Scientist: The target is single-stranded DNA-binding protein: MSLNSITLGGNIGNDMEVRYTQSGKAIGSFPLAVTNGYGDNKRTMWVTCLVFGERAEKLAPHIRKGGKIVVNGRLDVRQYDRNDGTKGTAVEVAVNEFEFMNVNQQGQQQKAPPPQQNNNGNNPPMDFDDDIPF

The starting minibinder is: GKEEVIERIREELRKKKPLASVNFKLNEENKQAAIEILKEEGLREISDERRPPPEDEPFREIKFRKGDDFLVMIAEYDGGVLVVNIQRRQ

Structure prediction before any mutation:
């Protein structure tokens, strides 16, 4: 049994991009800037947030550069080969739950965090990629 | 062929839908036709990224933009499919 649940809050680095896979499944992605540390030790970790299915289409108008969001989901860190022979690292969160945070503007509400899902977050998109769609 | 790719993409670009996708058989002719019509419609290439495909990601993706209003992504998939994703900013 493996537990995989991560909660990250940060700044949305770009508007959500929505792609349709070859089988027509919607996948939304947006970069999330997660800042750790203080002062001169402040470091930004960039994480790609993935939203699958109809939620991606509904969320796209609301996921805008400069917004603030908390996501909970499954972390996936993987290496891949680039065309030049070097290795790249993808740091991805498959979003299960989310909550928009206050923007640095007036009038924002405080909401309770989204309810935690089960620790395993039983929402992998794997059936999509394991088979050729029809 | 080439003419079909150009016409289908042109039609989708003229629709005012916020999100659209069109699939084609992946070959060089269809890819070049897609690039051609995007440039003809005033979109400018902003990136061309390649990576080994994970199961659910394209192994190459070329992004095009027209200002802040259009993002179009031409994605090549290992299964022989070219997907053209059109996103219009509201």
């Amino acid at each position: 049994m493996s537990l995989n649940s991560i909660t990250l809050g940060g700044n949305i680095g770009n508007d959500m991009e929505v792609r349709y896979t070859q089988s027509g499944k919607a996948i939304g992605s947006f970069p999330l800037a997660v800042t750790n540390g203080y002062g001169d030790n402040k470091r930004t970790m960039w994480v790609t947030c993935l939203v699958f299915g109809e939620r991606a289409e509904k969320l796209a108008p609301h996921i805008r550069k400069g917004g603030k969001i908390v996501v909970n989901g499954r972390l996936d860190v993987r290496q891949y080969d680039r065309n030049d022979g070097t290795k790249g690292t993808a740091v991805e969160v498959a979003v299960n739950e989310f909550e928009f945070m206050n923007v640095n503007q007036q009038g924002q509400q405080q909401k309770a965090p989204p309810p935690q899902q089960n620790n395993n977050g039983n929402n992998p998109p794997m059936d999509f990629d394991d088979d050729i769609p029809f | 062929g080439k003419e079909e790719v150009i016409e289908r993409i042109r039609e989708e670009l003229r629709k005012k839908k916020p999100l659209a996708s069109v699939n084609f058989k992946l070959n060089e002719e269809n890819k070049q036709a897609a690039i051609e019509i995007l440039k003809e419609e005033g979109l400018r290439e902003i990136s061309d990224e390649r990576r080994p495909p994970p199961e659910d990601e394209p192994f190459r993706e070329i992004k095009f933009r027209k200002g802040d209003d259009f993002l179009v992504m031409i994605a090549e998939y290992d299964g022989g499919v070219l997907v053209v994703n059109i996103q219009r900013r509201q």

All structures and binding effects here are computed predictions rather than measurements.

In the first round, is the Leu71Glu/Val83Ser variant predicted to hold onto the target as well as before?

Colleague: No, far less well, and the model cannot place it with confidence. On neighbouring binder strands, Leu71 rests against target Glu17 and Val83 against target Gln22. A glutamate could repel Glu17, and serine offers less nonpolar surface, but their effects can't be separated here. The starting design stays as the template, the best so far, on which each new variant is built.

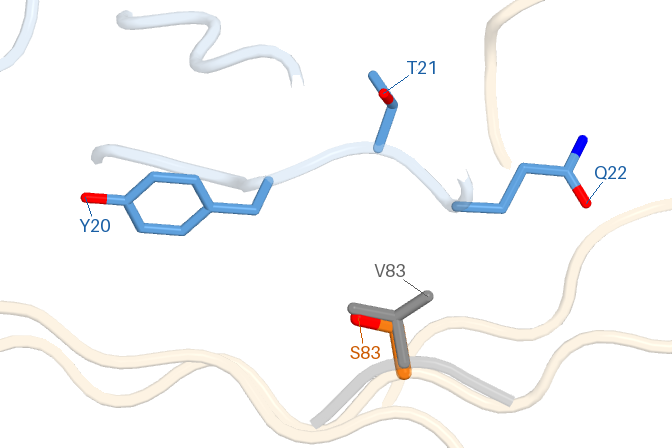
Val83Ser laid onto the earlier pose near target Tyr20, Thr21 and Gln22, with the old side chain gray, the new one orange and target residues blue. Only one of the repeated predictions is pictured each time, with dashes for its possible hydrogen bonds; a bond that most other predictions lack is treated as absent in the text.

Scientist: Say we put Glu61Gln/Lys63Glu into the binder. Gain, loss, or no real change?

Colleague: A large predicted loss, with no reliable pose. The template's third strand carries two salt bridges, Glu61 to target Arg19 and Lys63 to target Glu17. Neutralizing one charge and reversing the other probably spoils both pairings.

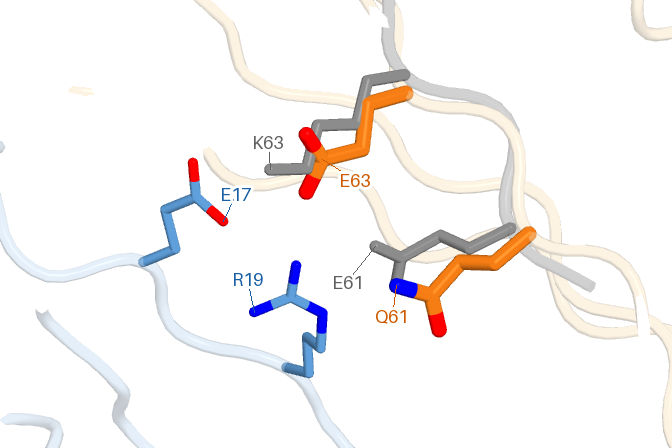
Glu61Gln/Lys63Glu laid onto the earlier pose, with target Glu17 and Arg19.

Scientist: Predict the consequence of Glu55Asp for target engagement.

Colleague: Probably much weaker engagement, and the binder's placement becomes uncertain. Glu55 sits in a binder loop with no steady partner on the target, and aspartate keeps its charge while being one carbon shorter. The contacts don't explain this result.

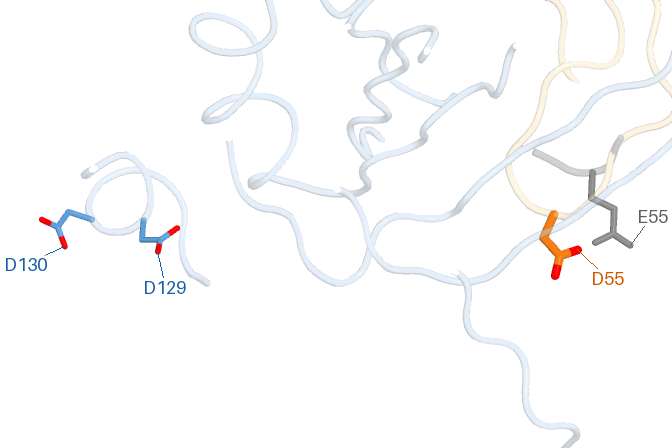
Glu55Asp, shown with target Asp129 and Asp130.

Scientist: What's the effect of Asn85Ile on binding, in brief?

Colleague: Strongly negative in the prediction, with no dependable arrangement of the complex. Asn85, on the binder's fifth strand, lies against target Arg19 and hydrogen-bonds to the backbone of target Tyr20. Isoleucine's side chain cannot make that bond, which may be what helps align the two proteins.

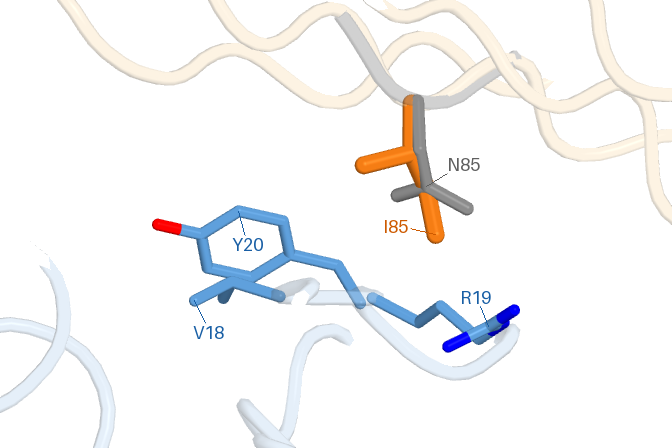
Asn85Ile laid onto the earlier pose, beside target Val18, Arg19 and Tyr20.

Scientist: In the model, does Arg89Asp tighten or loosen the complex?

Colleague: It loosens it greatly, leaving the pose unresolved. Binder Arg89, in a loop near the chain's end, forms a salt bridge with target Asp15, though it also lies near target Arg64. Aspartate might suit that arginine, but facing Asp15 with another negative charge seems to cost more.

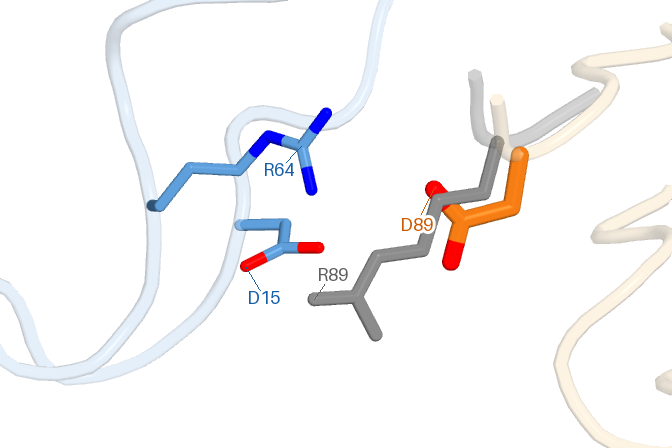
Arg89Asp laid onto the earlier pose, with target Asp15 and Arg64.

Scientist: Does the Lys63Gln/Tyr77Thr variant hold on as well as the template?

Colleague: No, it is predicted to hold far less well, and no trustworthy pose emerges. Glutamine lacks the charge that pairs binder Lys63 with target Glu17. Threonine is much smaller than Tyr77, which reaches from the binder's fourth strand to target Thr21 and Gln22. Either mutation, or both, could be responsible.

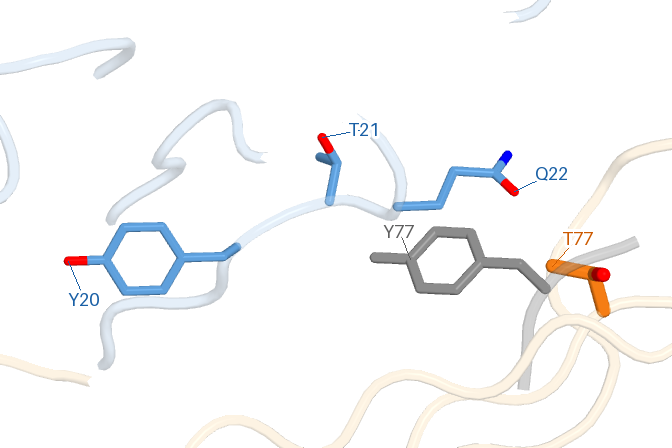
Tyr77Thr laid onto the earlier pose, near target Tyr20, Thr21 and Gln22.

Scientist: Suppose the binder carries Ala20Gln. Gain, loss, or no real change?

Colleague: A large computed loss, with the docking left uncertain. Ala20, on the binder's first strand, only grazes target Tyr20. A longer side chain may be awkward to accommodate, but so faint a contact offers no clear explanation.

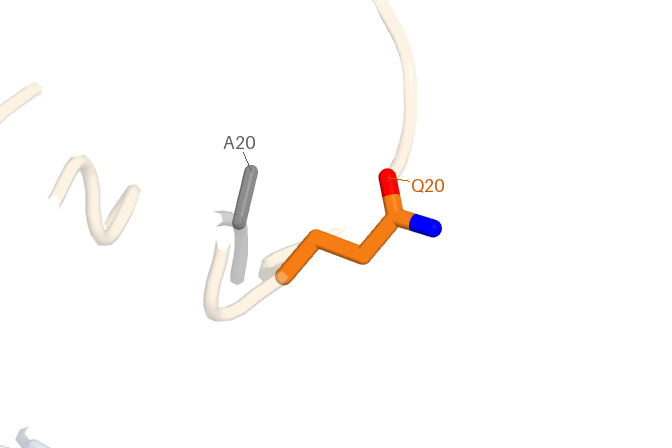
Ala20Gln laid onto the earlier pose, with no target residue near enough to draw.

Scientist: What would you predict for engagement with Glu57Asp?

Colleague: Probably much weaker engagement, without a convincing pose. The binder's loop residue Glu57 forms a salt bridge with target Arg78, close to target Glu92. Aspartate has the same charge, so its shorter reach or its effect on loop shape may be the trouble.

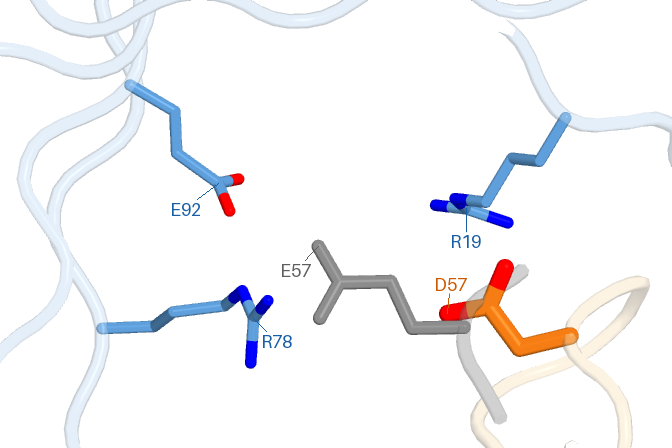
Glu57Asp with target Arg19, Arg78 and Glu92.

Scientist: Briefly, what's the effect of Leu71Asn?

Colleague: Strongly negative for predicted binding, and the model can't settle on a placement. Binder Leu71 lies against target Glu17, presumably along the carbon stem of that side chain. Asparagine is similar in size but polar. Together with the earlier variant containing Leu71Glu, this suggests the position needs nonpolar surface, for the contact or for the binder's own fold.

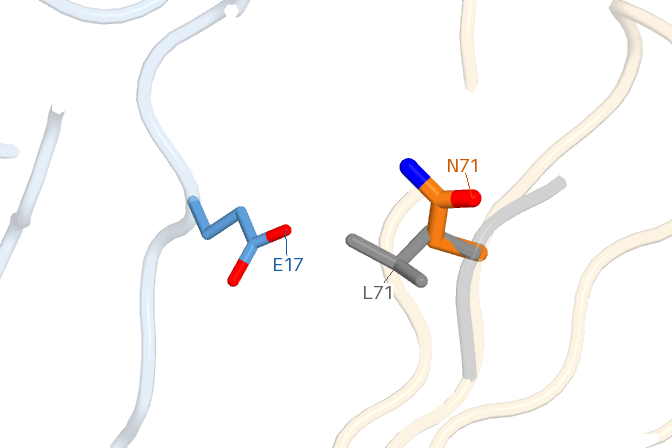
Leu71Asn laid onto the earlier pose, beside target Glu17.

Scientist: Does Met73Trp tighten or loosen the modelled complex?

Colleague: It tightens it, and this variant becomes the template. Met73, on the binder's fourth strand, touches target Arg19, while tryptophan spans both Arg19 and target Glu17. Binder Gln90 also gains a backbone hydrogen bond to target Arg64. The broad ring plausibly helps by covering more of the target's strand in this pose.

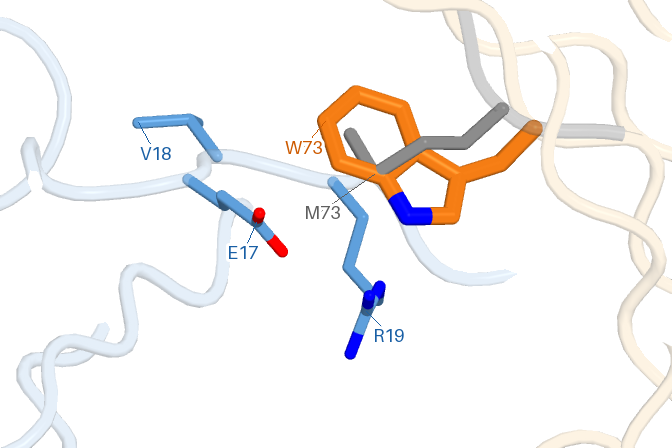
Met73Trp with target Glu17, Val18 and Arg19.

Scientist: With Arg51Phe added, does the binder hold on as well as before?

Colleague: No, its predicted hold is weaker, so the template stays. Arg51, on the binder's second strand, sits near target Arg78, and removing that like-charge pairing might look attractive. But phenylalanine finds no lasting contact, the pose shifts, and binder Gln90 loses its hydrogen bond to target Arg64. Any relief from repulsion is apparently outweighed.

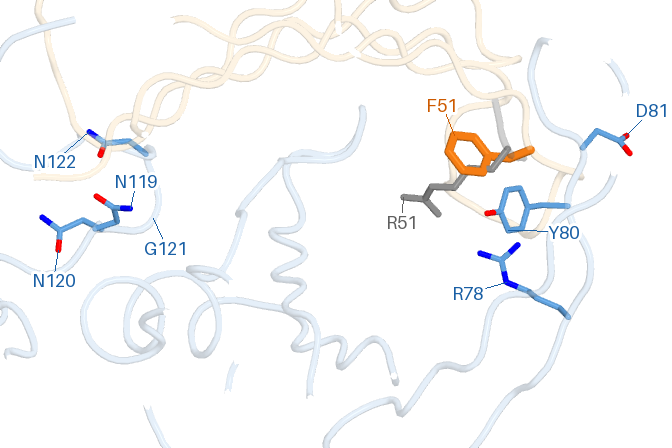
Arg51Phe, with target residues including Arg78, Tyr80 and Asp81.

Scientist: Say we introduce Pro52Ala/Pro53Tyr. Gain, loss, or no real change?

Colleague: A predicted gain, and both mutations join Trp73 in the template. In this binder loop, Pro52 only brushes target Asp81 and Pro53 has no steady partner. Now the pose shifts and Ala52 makes a backbone hydrogen bond to target Arg78. Tyr53 hydrogen-bonds to target Arg19 and nestles against target Arg19, Ile27 and Leu50, while binder Pro54 meets target Leu50 and Phe52.

Removing the prolines may free the loop to fit, and tyrosine suits a patch that mixes nonpolar surface with a hydrogen-bonding partner. Neither mutation can take the credit alone.

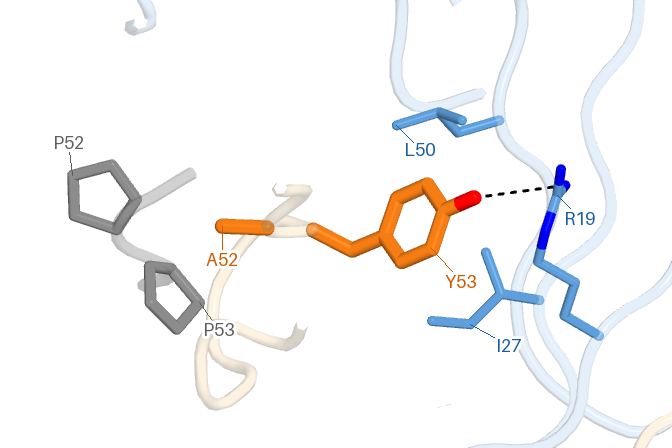
Pro52Ala/Pro53Tyr with target Arg19, Ile27 and Leu50, the old binder laid onto the new pose.

Scientist: Predict what Trp73Arg does to engagement.

Colleague: Probably no real change, so the template keeps Trp73. Arginine still lies against target Arg19, despite their like charges, but gives up target Glu17. The binder shifts: its Leu19 leaves target Val18, Tyr20 and Glu57, while its Ser21 and Asn23 gain hydrogen bonds to the backbone of target Val18. Those changes may roughly cancel.

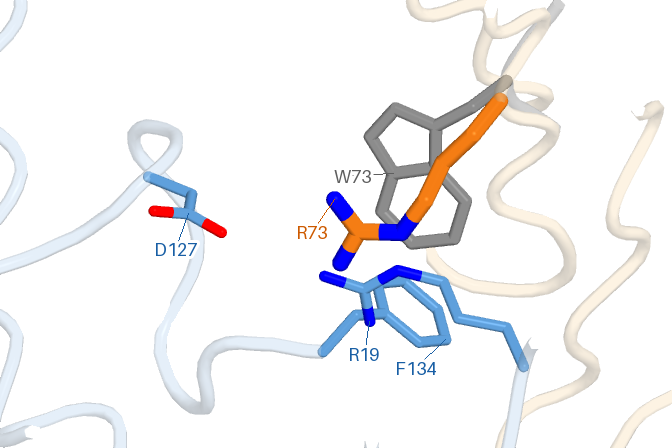
Trp73Arg with target Arg19, Asp127 and Phe134, the old binder laid onto the new pose.

Scientist: What's the predicted effect of Glu61Gln by itself?

Colleague: Negative, and it isn't kept. Binder Glu61 presses against target Arg19 and forms a salt bridge with it, whereas glutamine hardly reaches it. The shifted pose adds salt bridges from binder Glu55 to target Lys25 and binder Asp56 to target Arg19, apparently without making up the difference. Since glutamine is nearly the same size, the charge is probably what matters.

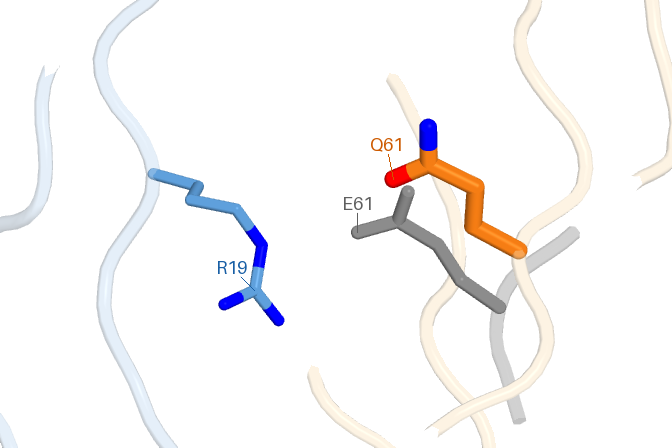
Glu61Gln beside target Arg19.

Scientist: In the model, does Leu19Ser tighten or loosen the complex?

Colleague: It loosens it greatly. Leu19, on the binder's first strand, fits against target Val18, Tyr20 and Glu57, and the small, polar serine keeps none of these contacts. The binder moves, also losing the bond from its Ala52 to target Arg78. Leucine looks like a nonpolar anchor, although Trp73Arg loses the same leucine contacts at no net cost, so the wider rearrangement may matter too.

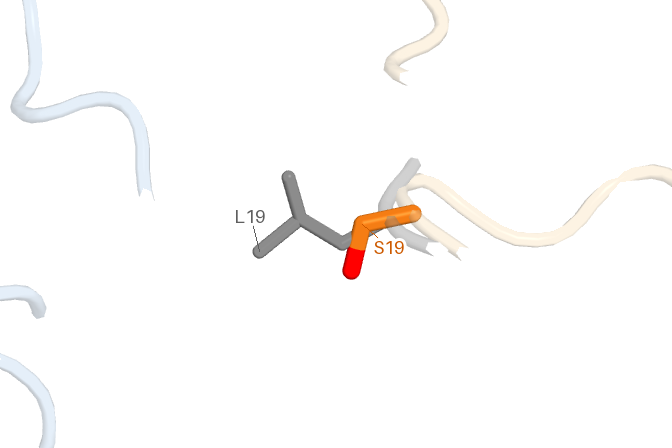
Leu19Ser, the old binder laid onto the new pose, with no target residue near enough to draw.

Scientist: Does the Pro54Lys/Trp73Met variant hold on as well as the template?

Colleague: Yes, about as well in the prediction, and the template is unchanged. In the binder's loop, Pro54 touches target Leu50 and Phe52, while lysine instead lies against target Asp76, near the like charge of target Arg74. In the shifted pose, methionine covers target Glu17 and Arg19 as tryptophan does. This round alone can't tell two neutral mutations from two opposing ones.

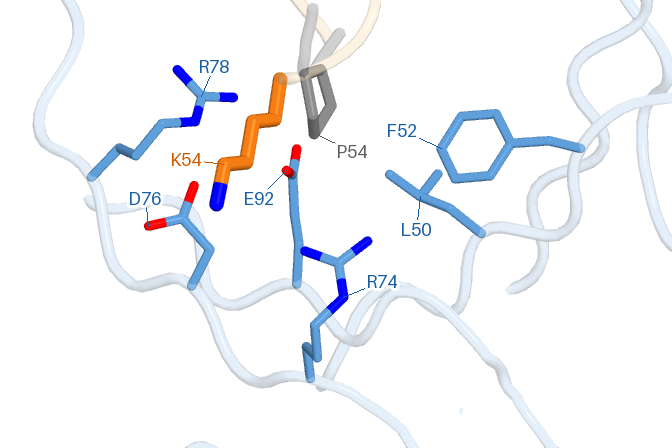
Pro54Lys, with target residues including Leu50, Phe52, Arg74 and Asp76.

Scientist: Suppose we make Ala20Tyr. Gain, loss, or no real change?

Colleague: A predicted loss. Despite its size, the binder's new tyrosine only skims target Tyr20, just as alanine does. Binder Glu55 gains a salt bridge to target Lys25, but binder Glu61 loses its packing against target Arg19. With glutamine also unfavorable here, a small side chain seems preferred.

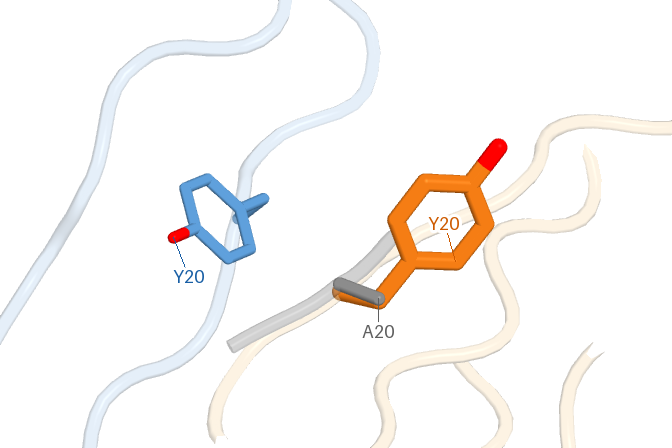
Binder mutation Ala20Tyr beside target Tyr20.

Scientist: What consequence do you predict for Trp73Met alone?

Colleague: Probably stronger engagement, and this becomes the template. Methionine keeps the contact with target Arg19 and drops the one with target Glu17. As the pose adjusts, binder Arg51 comes to rest against target Arg19, while binder Pro54 leaves target Phe52.

Tryptophan is favored with the original loop and methionine with Ala52 and Tyr53, so the better residue seems to depend on how that loop seats the binder. The comparison also suggests that Pro54Lys cancels methionine's benefit in the earlier pair.

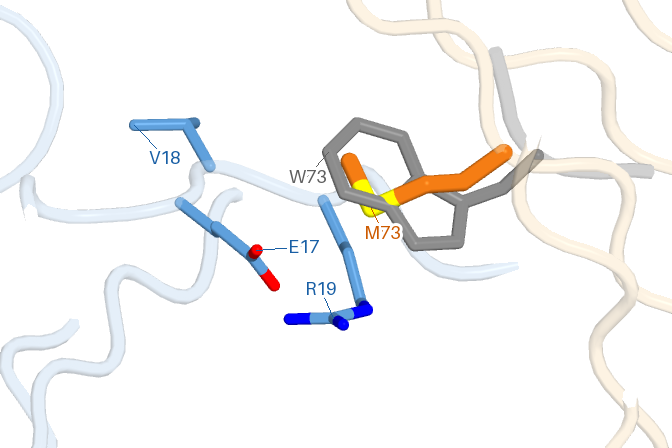
Trp73Met with target Glu17, Val18 and Arg19.

Scientist: Does Asn23Arg/Met73Asp tighten or loosen the modelled complex?

Colleague: It loosens it greatly, so neither mutation is kept. On the binder's first strand, Asn23 hydrogen-bonds to the backbone of target Gln22; arginine keeps that bond and adds one to the backbone of target Thr21. Aspartate, despite its complementary charge, scarcely touches target Arg19, where methionine makes steady contact. The pose shifts, and binder Tyr53 loses its hydrogen bond to that arginine. Poorer packing around Arg19 is a plausible cause, but neither mutation is isolated.

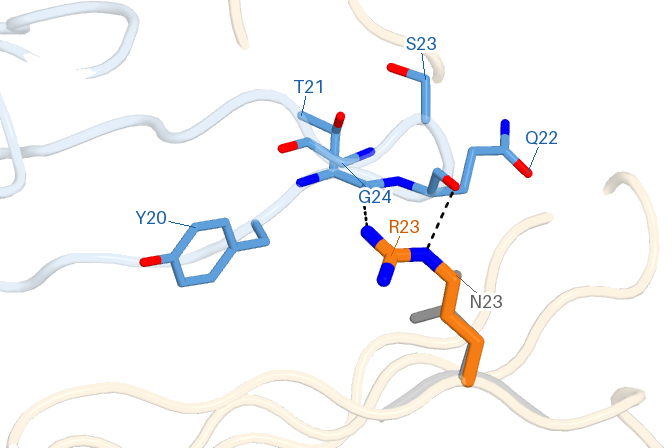
Asn23Arg with target Tyr20 through Gly24, the old binder laid onto the new pose.

Scientist: Which design is best overall?

Colleague: The starting design with Pro52Ala/Pro53Tyr, position 73 having returned to methionine. It is predicted to bind far better than the start, with a confidently modelled interface. Its sequence is: GKEEVIERIREELRKKKPLASVNFKLNEENKQAAIEILKEEGLREISDERRAYPEDEPFREIKFRKGDDFLVMIAEYDGGVLVVNIQRRQ

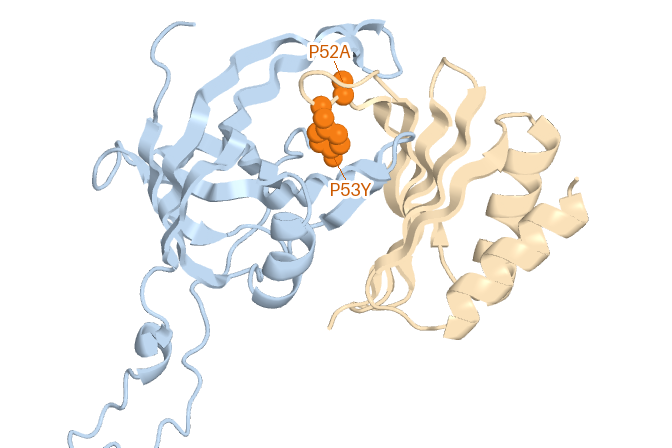
The whole final complex, with the target pale blue, the binder pale orange and the side chains that differ from the start as orange spheres.

Scientist: So what does this target want from a binder?

Colleague: The predictions favor a binder that follows the target from Asp15 to Gln22 and surrounds its Arg19. On the binder, that means a negative Glu61 for that arginine, positive Lys63 and Arg89 for target Glu17 and Asp15, and amides at Asn23, Asn85 and Gln87 to bond with the target's backbone. Of these, single mutations support Glu61, Asn85 and Arg89.

They also favor nonpolar leucines at binder positions 19 and 71, a small alanine at 20, and a long side chain at 73, with methionine the best of those tried alongside the final loop. That loop does best with Ala52, Tyr53 and Pro54, which together reach target Arg78, Arg19, Ile27 and Leu50.

The predictions argue against making those leucines polar, removing or reversing the paired charges, adding bulk at binder position 20, or replacing binder Arg51 with phenylalanine. Even shortening binder Glu55 or Glu57 to aspartate is strongly disfavored, at least in the starting loop.